# Side chains at work: a minibinder for a TetR-type protein

Our target was an HTH tetR-type domain-containing protein, with this sequence: MSDSADSLREQRKRETSRALTDTARRLTSEQGFAGFTIEELCSEVGVSRRTFFNYFESKENAVFGFAATEPRQEELEHVFETGTGDLLDDFVALTIARFELFNPIDDARALLAVIEQEPKLIKAAFEQLAKNERRDRDLILRRLGDDADSEIRAEVLVYTVGALMRLSMDQLLNHHSADAFGALVLHRLKATRALFTPTQKAD

We began with this 72-residue minibinder: MKRRKIIKAFVEYFSFDFGFHFGAFADEEDDDDDEDDEELLEEVEEFGKEVDLDPPETRFLFRLYRRELRRQ

Structure prediction before any mutation:
């Protein structure tokens, strides 16, 4: 009950962030990416330039929908960082929860239309992919600490879970699976563990 | 248009980036000497130059595009 005003503020922040992205994408489609400024975008949404930079690091990130801060994602990451469970299970759970939070399938269609008009945005998108990789590596390292094998373990974990997610997305998109993305990832995690678990007789 | 399929493959990957990295795709080895792959690589290299990609980014995009074509 005491958090009703905070919940409303968070909802308004998400609405503003979404309005900035939707407007940036529309302006890109109508006028080209170079055809509008951050100031013009802000004026149309009704926010200041300072407020824009509270939400996005760049005009490119507003078009991508990649906010500079997202409290729900930060909370999911904090739960992972302070967790004491199985590292692989915990990181898989984080990736599934982030996928569900952002609903990227619907967003992909909107983004495709924009990038078809402005394919030069692909370079900035590659730069954002590199940032995302560093974010996850750093997050895992903060949980693991400065042990001798922590960098190798973080690298292996990021790539292993990335492969599970890629296989799951291929299944979701190519084979019209009725299963939710999370279920597809968990099935592949179970298969991965079975491959590396020695076969034992039930005696 | 070929550009659309290249862009579609990239956007689907980019939208689902929760840990996908250049390393995961860049380490996939397919050394089959296929003339179709050489033609596809040239097309992706031309597109990559148009959008200012470096060689690792271009090779990554080529693998995404090739996978998309094989999916169909």
């Amino acid at each position: 009950m005491s958090d009703s005003a905070d919940s409303l503020r968070e909802q308004r922040k998400r609405e503003t962030s979404r309005a900035l992205t939707d407007t940036a994408r529309r302006l890109t489609s109508e006028q080209g990416f170079a055809g509008f400024t951050i100031e013009e975008l802000c004026s149309e949404v009704g926010v200041s330039r300072r407020t824009f930079f509270n939400y996005f690091e760049s005009k490119e990130n507003a078009v991508f929908g990649f906010a500079a801060t997202e409290p729900r994602q930060e909370e999911l990451e904090h739960v992972f960082e302070t967790g004491t469970g199985d590292l692989l299970d915990d990181f898989v759970a984080l990736t599934i929860a982030r996928f569900e939070l952002f609903n990227p399938i619907d967003d992909a269609r909107a983004l495709l239309a924009v990038i078809e008009q402005e394919p030069k945005l692909i370079k900035a998108a590659f730069e954002q992919l590199a940032k995302n990789e560093r974010r996850d590596r750093d997050l895992i390292l903060r949980r693991l600490g400065d042990d001798a094998d922590s960098e190798i373990r973080a690298e292996v974990l990021v790539y292993t879970v990335g492969a599970l997610m890629r296989l799951s997305m291929d299944q979701l998109l190519n084979h019209h699976s009725a299963d939710a993305f999370g279920a597809l990832v968990l099935h592949r995690l179970k298969a991965t563990r079975a491959l590396f678990t020695p076969t034992q007789k039930a005696d | 248009m070929k550009r659309r399929k290249i862009i579609k493959a990239f956007v689907e990957y980019f939208s689902f980036d929760f840990g996908f990295h250049f390393g995961a795709f860049a380490d996939e080895e397919d050394d089959d000497d296929d003339e179709d792959d050489e033609e596809l690589l040239e097309e992706v290299e031309e597109f990559g130059k148009e959008v200012d990609l470096d060689p690792p980014e271009t090779r990554f995009l080529f693998r995404l595009y090739r996978r998309e074509l094989r999916r169909q």

The site was largely helical and hydrophobic. The binder's first helix lay against target residues including Leu112, Ile115 and Leu129, and the following loop reached Tyr159 and Met165. Later parts of the binder met target Lys120, Lys123 and Phe126.

All structures and binding changes here were computed, and none was confirmed by measurement. Every replacement was made in the binder, and the starting design served as the first running best.

## 1. Phe10→Leu, Asp17→Glu, Leu53→Ala, Glu57→Lys

In the first helix, Phe10 sat among target Ile122, Ala125, Phe126 and Leu129, and Asp17 also touched Leu129. Loop residue Leu53 and third-helix Glu57 both met target Lys123 and Phe126, with Glu57 forming a salt bridge to the lysine.

The predicted call was much weaker binding than the running best. No reliable pose emerged, so I could only infer that smaller hydrophobic side chains, a positive charge facing Lys123, or both were responsible.

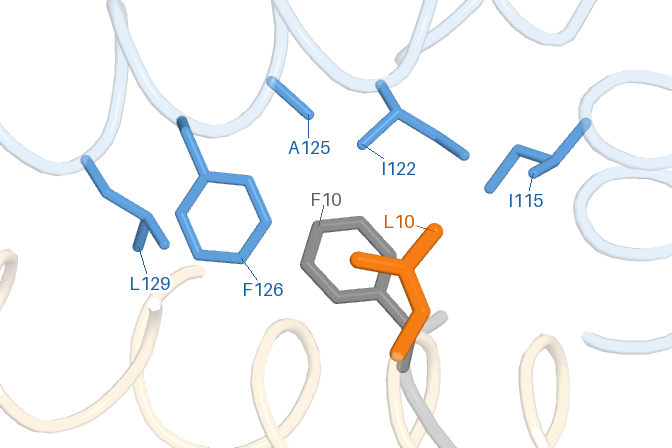
Phe10→Leu beside target Ile122, Ala125, Phe126 and Leu129, with the old side chain gray, the new one orange and target residues blue. Only one of the repeated predictions is pictured each time, with dashes for its possible hydrogen bonds; a bond that most other predictions lack is treated as absent in the text.

## 2. Arg3→Lys, Ile7→Lys, Gly23→Ile, Glu57→Leu

In the first helix, Arg3 grazed target Pro119, and Ile7 rested on Ile115 and Glu116. The binder's loop residue Gly23 brushed target Tyr159, while Glu57 paired with target Lys123.

My guess, from the prediction, was that these replacements greatly weakened binding. The binder could not be placed with confidence. Putting charge into a hydrophobic contact and removing the partner of Lys123 were both plausible causes.

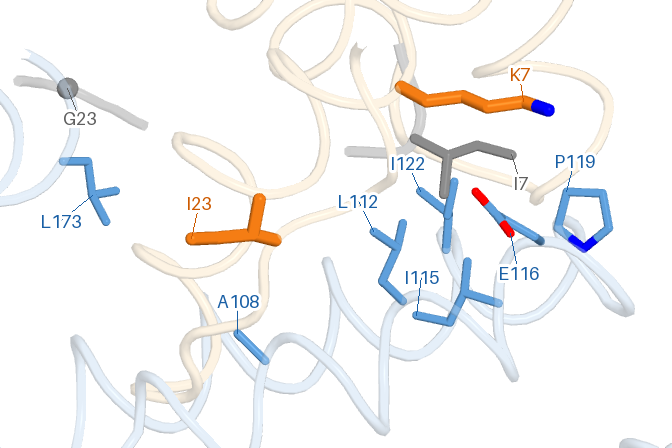
Ile7→Lys and Gly23→Ile, shown with target Leu112, Ile115 and Glu116.

## 3. Phe10→Asp, Phe16→Asn, Gly23→Pro, Leu53→Ala

Phe10 and Leu53 shared target Phe126, and Gly23 lay near target Tyr159. Phe16, in the first helix, reached a separate target patch including Phe99, Ile105, Met169 and Leu173.

The computed consequence was severely weakened binding, with no trustworthy pose. Polar groups on two greasy patches may have been costly, although the proline or the shortened Leu53 could also have contributed.

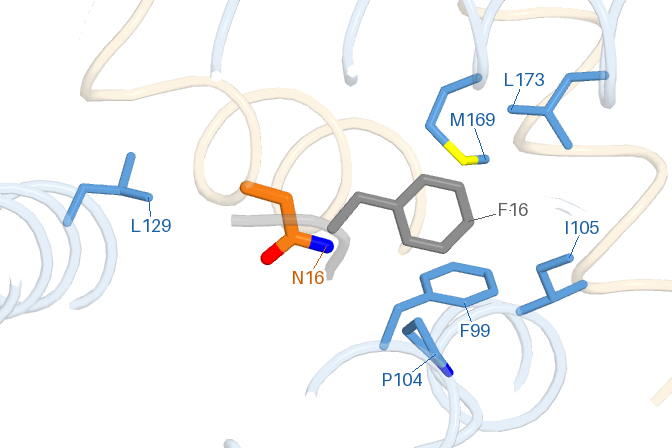
Phe16→Asn, shown with target Phe99, Ile105, Met169 and Leu173.

## 4. His21→Gly

His21, in the loop after the first helix, leaned on target Glu133 and Tyr159.

Removing its side chain probably improved binding, according to the prediction, and this variant became the running best. Gly21 only skimmed Glu133. Elsewhere, binder Phe16 gained target Phe181, and binder Arg67 stopped pressing on target Arg166. Perhaps a more flexible loop let the binder settle and eased that meeting of like charges.

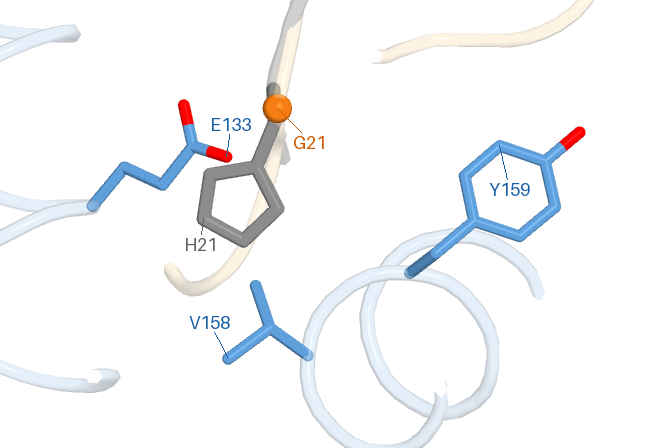
His21→Gly, shown with target Glu133, Val158 and Tyr159.

## 5. Phe14→Leu, Ser15→Val, Phe18→Gly, Phe25→Met

In the first helix, Phe14 contacted target Phe64, Phe66, Leu111, Ala125 and Leu129, and Ser15 met target Ala108. In the loop, Phe18 grazed target Arg98, and Phe25 lay on target Tyr159 and Arg166.

This variant was predicted to keep about the same affinity and was not carried forward. Leu14 retained Phe66 and Ala125, Val15 added target Asp106, Met25 retained Arg166, and Gly18 had no stable partner. These aromatic rings seemed dispensable, at least in combination.

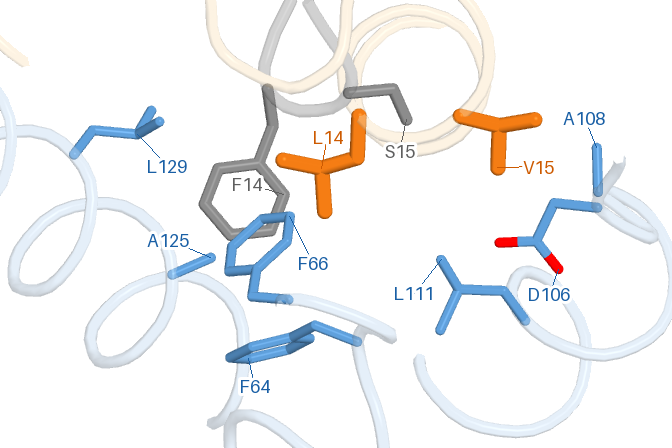
Phe14→Leu and Ser15→Val, shown with target Phe66, Asp106, Ala108 and Ala125.

## 6. Phe20→Ser

Loop residue Phe20 rested against target Gly162 and Met165.

The computed call was essentially unchanged binding, so the running best stood. Ser20 made only glancing contacts with those residues and a few others. The ring apparently contributed little in this arrangement of the loop.

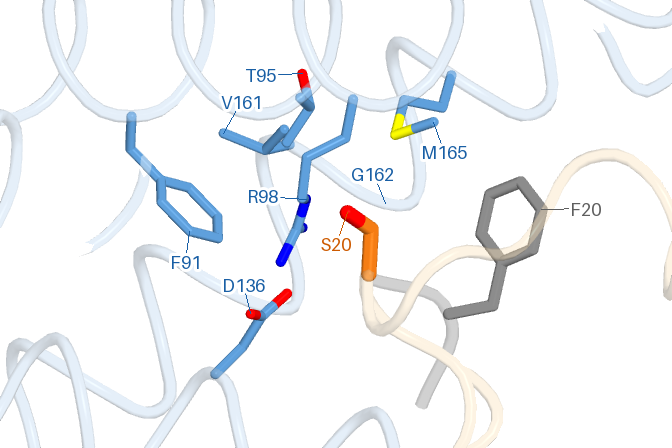
Phe20→Ser, shown with target Phe91, Asp136, Gly162 and Met165.

## 7. Arg4→Tyr, Glu12→Arg, Glu50→Ile, Phe60→Gly

These replacements spanned all three helices. Arg4 formed a salt bridge with target Glu116, Glu12 touched target Leu173, Glu50 made a backbone hydrogen bond to target Lys120, and Phe60 covered target Phe126.

My computation-based guess was that the combination sharply weakened binding. Without a dependable pose, the cause stayed uncertain. The lost salt bridge, the lost ring and a glycine loosening the third helix were all candidates.

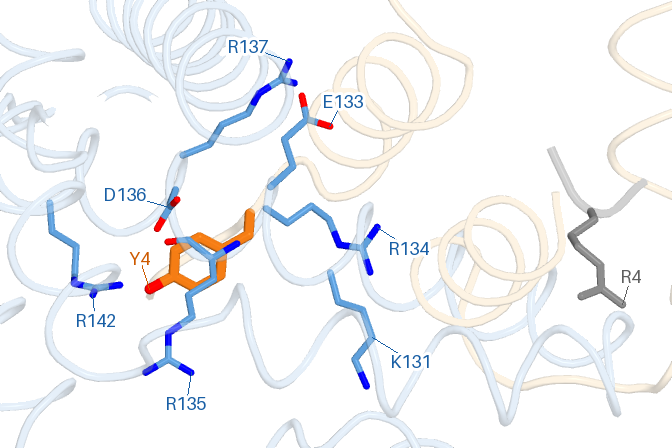
Arg4→Tyr, shown with target Glu133, Arg134 and Arg137.

## 8. Glu57→Asp

From the third helix, Glu57 lay against target Lys123 and Phe126 and paired its charge with the lysine. Aspartate offered the same charge on a side chain one carbon shorter.

The predicted consequence was weakened binding. Asp57 kept Phe126 but lost Lys123, which instead formed a salt bridge with binder Asp52. Binder Phe16 also lost some packing. I inferred that reach mattered at position 57, and that the substitute bridge did not compensate.

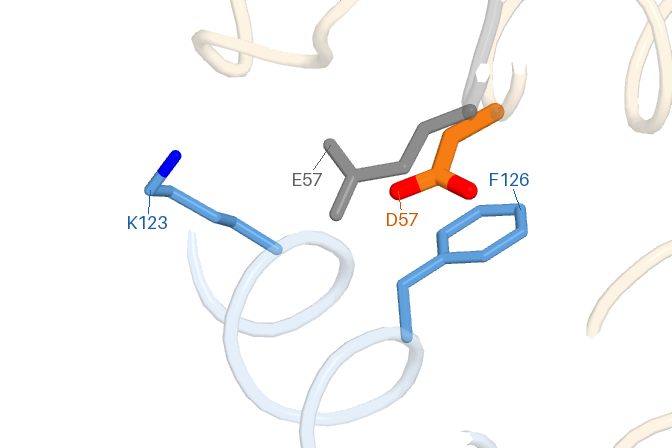
Glu57→Asp, shown with target Lys123 and Phe126.

## 9. Phe16→Val

Phe16 nestled among target Phe99, Ile105, Met169, Leu172, Leu173 and Phe181.

As modelled, this replacement probably impaired binding. Val16 reached only Met169, and binder Phe22 lost target Leu129. With the neighboring binder residues unchanged, valine was presumably too small for this hydrophobic patch.

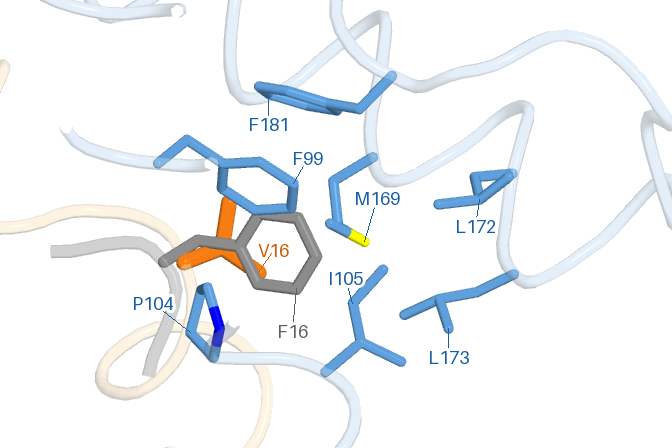
Phe16→Val, shown with target Phe99, Ile105, Met169, Leu173 and Phe181.

## 10. Phe22→Tyr

Loop residue Phe22 lay across target Phe126, Leu129 and Ala130.

The tyrosine variant was expected to roughly keep its affinity, and it was not adopted. Tyr22 gave up that packing and merely brushed target Glu133. Its hydroxyl may have preferred more polar surroundings, but the contacts did not explain why the move cost so little.

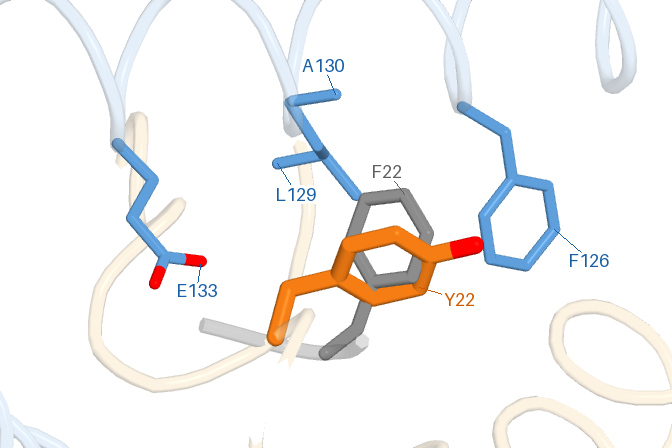
Phe22→Tyr, shown with target Phe126, Leu129, Ala130 and Glu133.

## 11. Ser15→Trp

Ser15, near the end of the first helix, sat against target Ala108.

The predicted call was weaker binding than the running best. Trp15 touched target Pro104, Asp107 and Ala108, but binder Val11 lost Ala108, and binder Phe16 lost target Phe99 and Ile105. Where valine had been tolerated in a combination, the much larger indole seemed to crowd its neighbors off their partners.

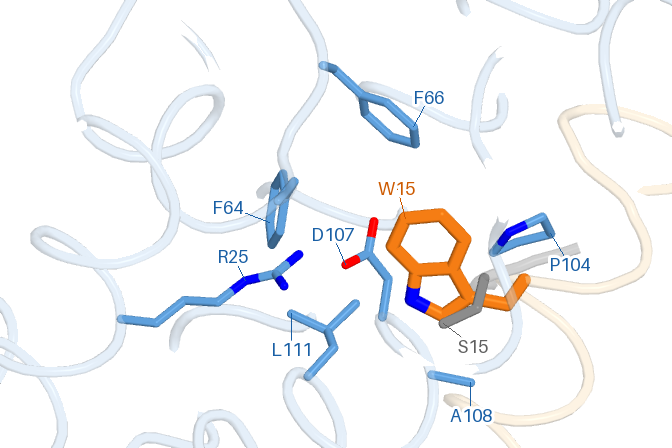
Ser15→Trp, shown with target Pro104, Asp107 and Ala108.

## 12. Glu57→Gln

Glu57 still held its salt bridge to target Lys123, beside Phe126. Glutamine offered the same length without the charge.

My guess from the calculation was that binding stayed about the same, and the running best kept its glutamate. Gln57 hydrogen-bonded to Lys123 and remained on Phe126. Set beside the aspartate result, this suggested that reaching the lysine with a polar group mattered more than carrying a negative charge.

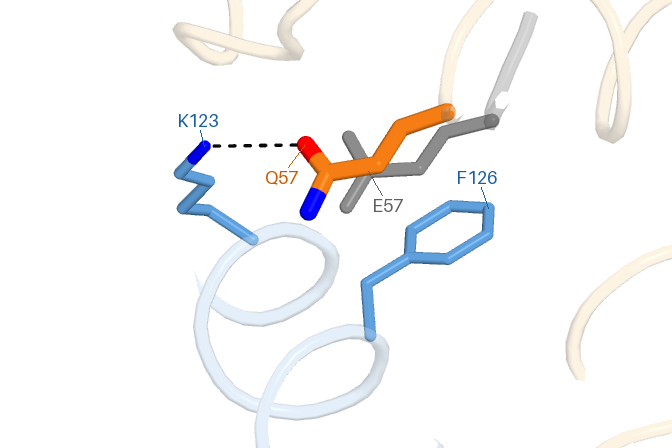
Glu57→Gln, shown with target Lys123 and Phe126.

## 13. Glu28→Asp

Glu28, in the loop, had only a faint contact with target Tyr159.

The modelled consequence was preserved binding, with no change of running best. Asp28 found no lasting partner. Shortening an acid apparently cost little where it was hardly engaged.

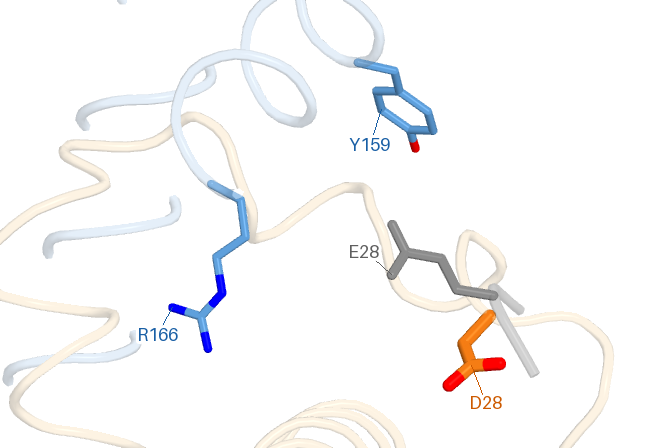
Glu28→Asp, shown with target Tyr159 and Arg166.

## 14. Glu12→Trp, Phe18→Gln, Phe20→Trp, Val51→Leu

Glu12 touched target Leu173, Phe18 grazed target Arg98, and Phe20 covered target Gly162 and Met165. Val51, in the second helix, met target Pro119 and Lys120.

Together these probably made no real difference to predicted binding, and they were left behind. Trp12 added target Ile105 and Ala108, Gln18 made a backbone hydrogen bond to Arg98 and met target Phe102, and Trp20 kept the same partners. Leu51 gained target Ile122 as binder Phe47 lost it, so the extra bulk may partly have traded one contact for another.

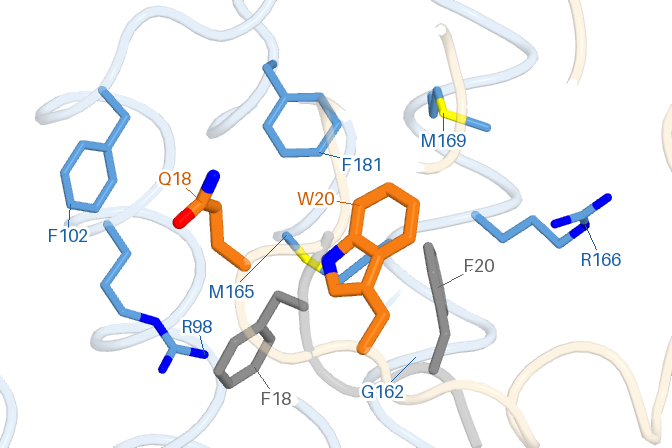
Phe20→Trp and Phe18→Gln, shown with target Arg98, Phe102, Gly162 and Met165.

## 15. Phe14→Leu, Phe16→Ile, Phe18→Gly, Phe22→Tyr

Phe14 occupied the patch around target Phe66, and Phe16 the one around target Met169 and Leu173. In the loop, Phe18 skimmed target Arg98, and Phe22 covered target Phe126, Leu129 and Ala130.

This variant gained predicted affinity and became the running best. Leu14 kept only Phe66, Ile16 kept only Leu173, Gly18 brushed target Phe102, and Tyr22 lay on Phe126 and Leu129. Binder Ile7 gained target Leu112, and binder Asp52 made a backbone hydrogen bond to target Lys123.

The thinner contacts at the replaced positions did not explain the gain, and no single replacement could take credit. The segment may have repacked as a unit, since binder Phe20 now lay against target Phe99, formerly a partner of Phe16.

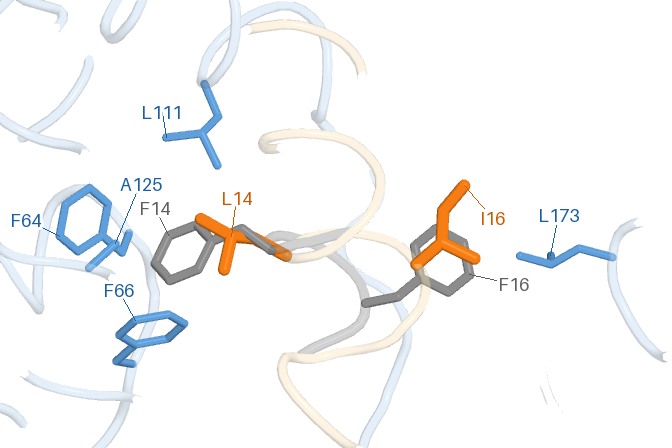
Phe14→Leu and Phe16→Ile, shown with target Phe64, Phe66 and Leu173.

## 16. Lys8→Glu

Lys8, in the first helix, lay along target Leu112.

The computed call was far weaker binding than the running best, and no convincing pose was found. Glutamate offered less hydrocarbon to the leucine and might have been repelled by target Glu116, one helical turn from it, though I had no reliable contacts to check this against.

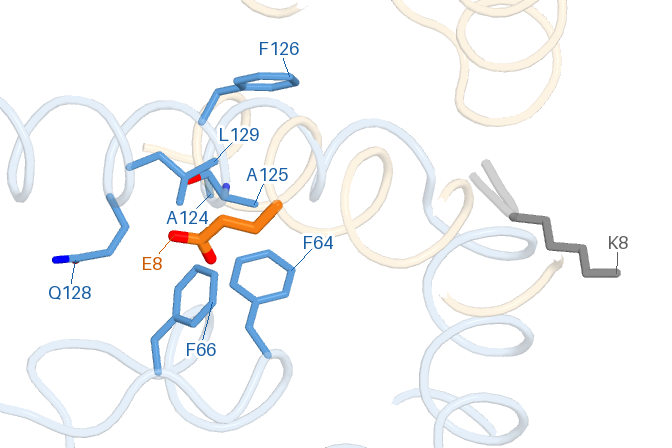
Lys8→Glu, shown with target Phe64, Phe66, Ala125 and Phe126.

## 17. Phe20→Gln

In the running best, loop residue Phe20 now sat among target Arg98, Phe99, Phe102 and Met165.

My guess, following the prediction, was that glutamine greatly weakened binding. Gln20 held no stable contact, the binder shifted, and the salt bridges from binder Asp52 to target Lys120 and from binder Arg67 to target Asp170 disappeared. Serine had been tolerated here earlier, so the ring seemed to have become important only once its neighbors changed and it occupied this aromatic patch.

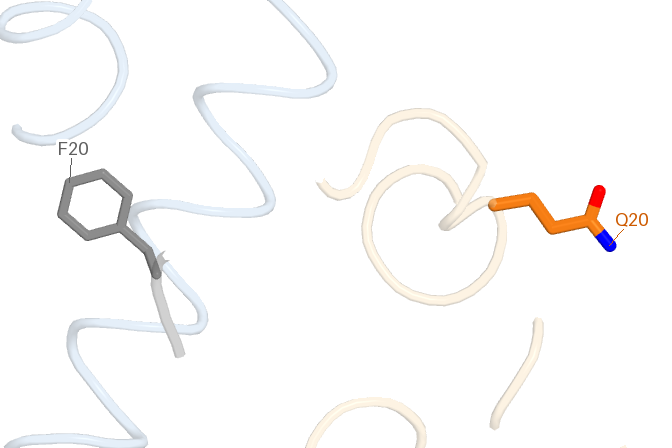
Phe20→Gln in the binder.

## What the target asked of a binder

The overall best was variant 15, with this sequence: MKRRKIIKAFVEYLSIDGGFGYGAFADEEDDDDDEDDEELLEEVEEFGKEVDLDPPETRFLFRLYRRELRRQ

It carried His21→Gly together with Phe14→Leu, Phe16→Ile, Phe18→Gly and Phe22→Tyr. Its predicted binding was far better than that of the starting design, and its interface was modelled with confidence.

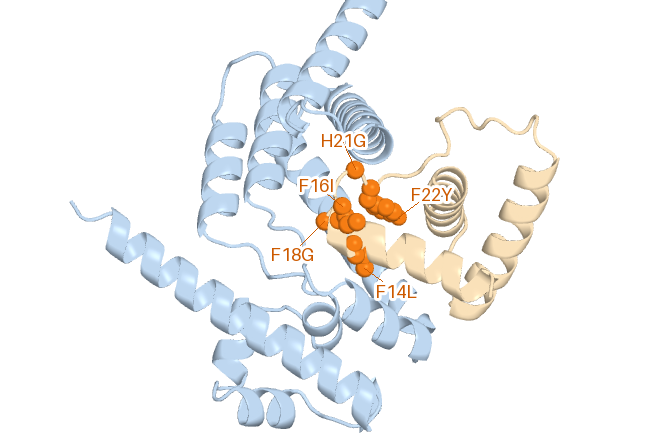
The final complex, with the target pale blue, the binder pale orange and side chains that differ from the start as orange spheres.

The predictions favored a hydrophobic face on the first helix, with binder Ile7, Phe10 and Val11 covering the target surface around Leu112, Ile115 and Ile122. Binder Leu53 and Phe60 met target Phe126, and binder Arg4 paired with target Glu116. Support for these positions came from contacts and combined replacements, so their individual shares remained unknown.

Single replacements gave clearer preferences: lysine over glutamate at binder position 8, serine over tryptophan at 15, glycine over histidine at 21, and glutamate or glutamine at 57, long enough to reach target Lys123. The predictions also seemed to favor an aromatic ring against target Phe99, supplied first by binder Phe16 and later by Phe20. Leucine at 14, isoleucine at 16, glycine at 18 and tyrosine at 22 were favored as a set.

They argued against charges on the hydrophobic face, great bulk at 15, a shortened acid at 57, valine alone at 16, and glutamine at 20 once that position had taken over the aromatic patch. Extra contacts alone did not ensure better predicted binding, and a side chain that was dispensable in one design could matter greatly in the next.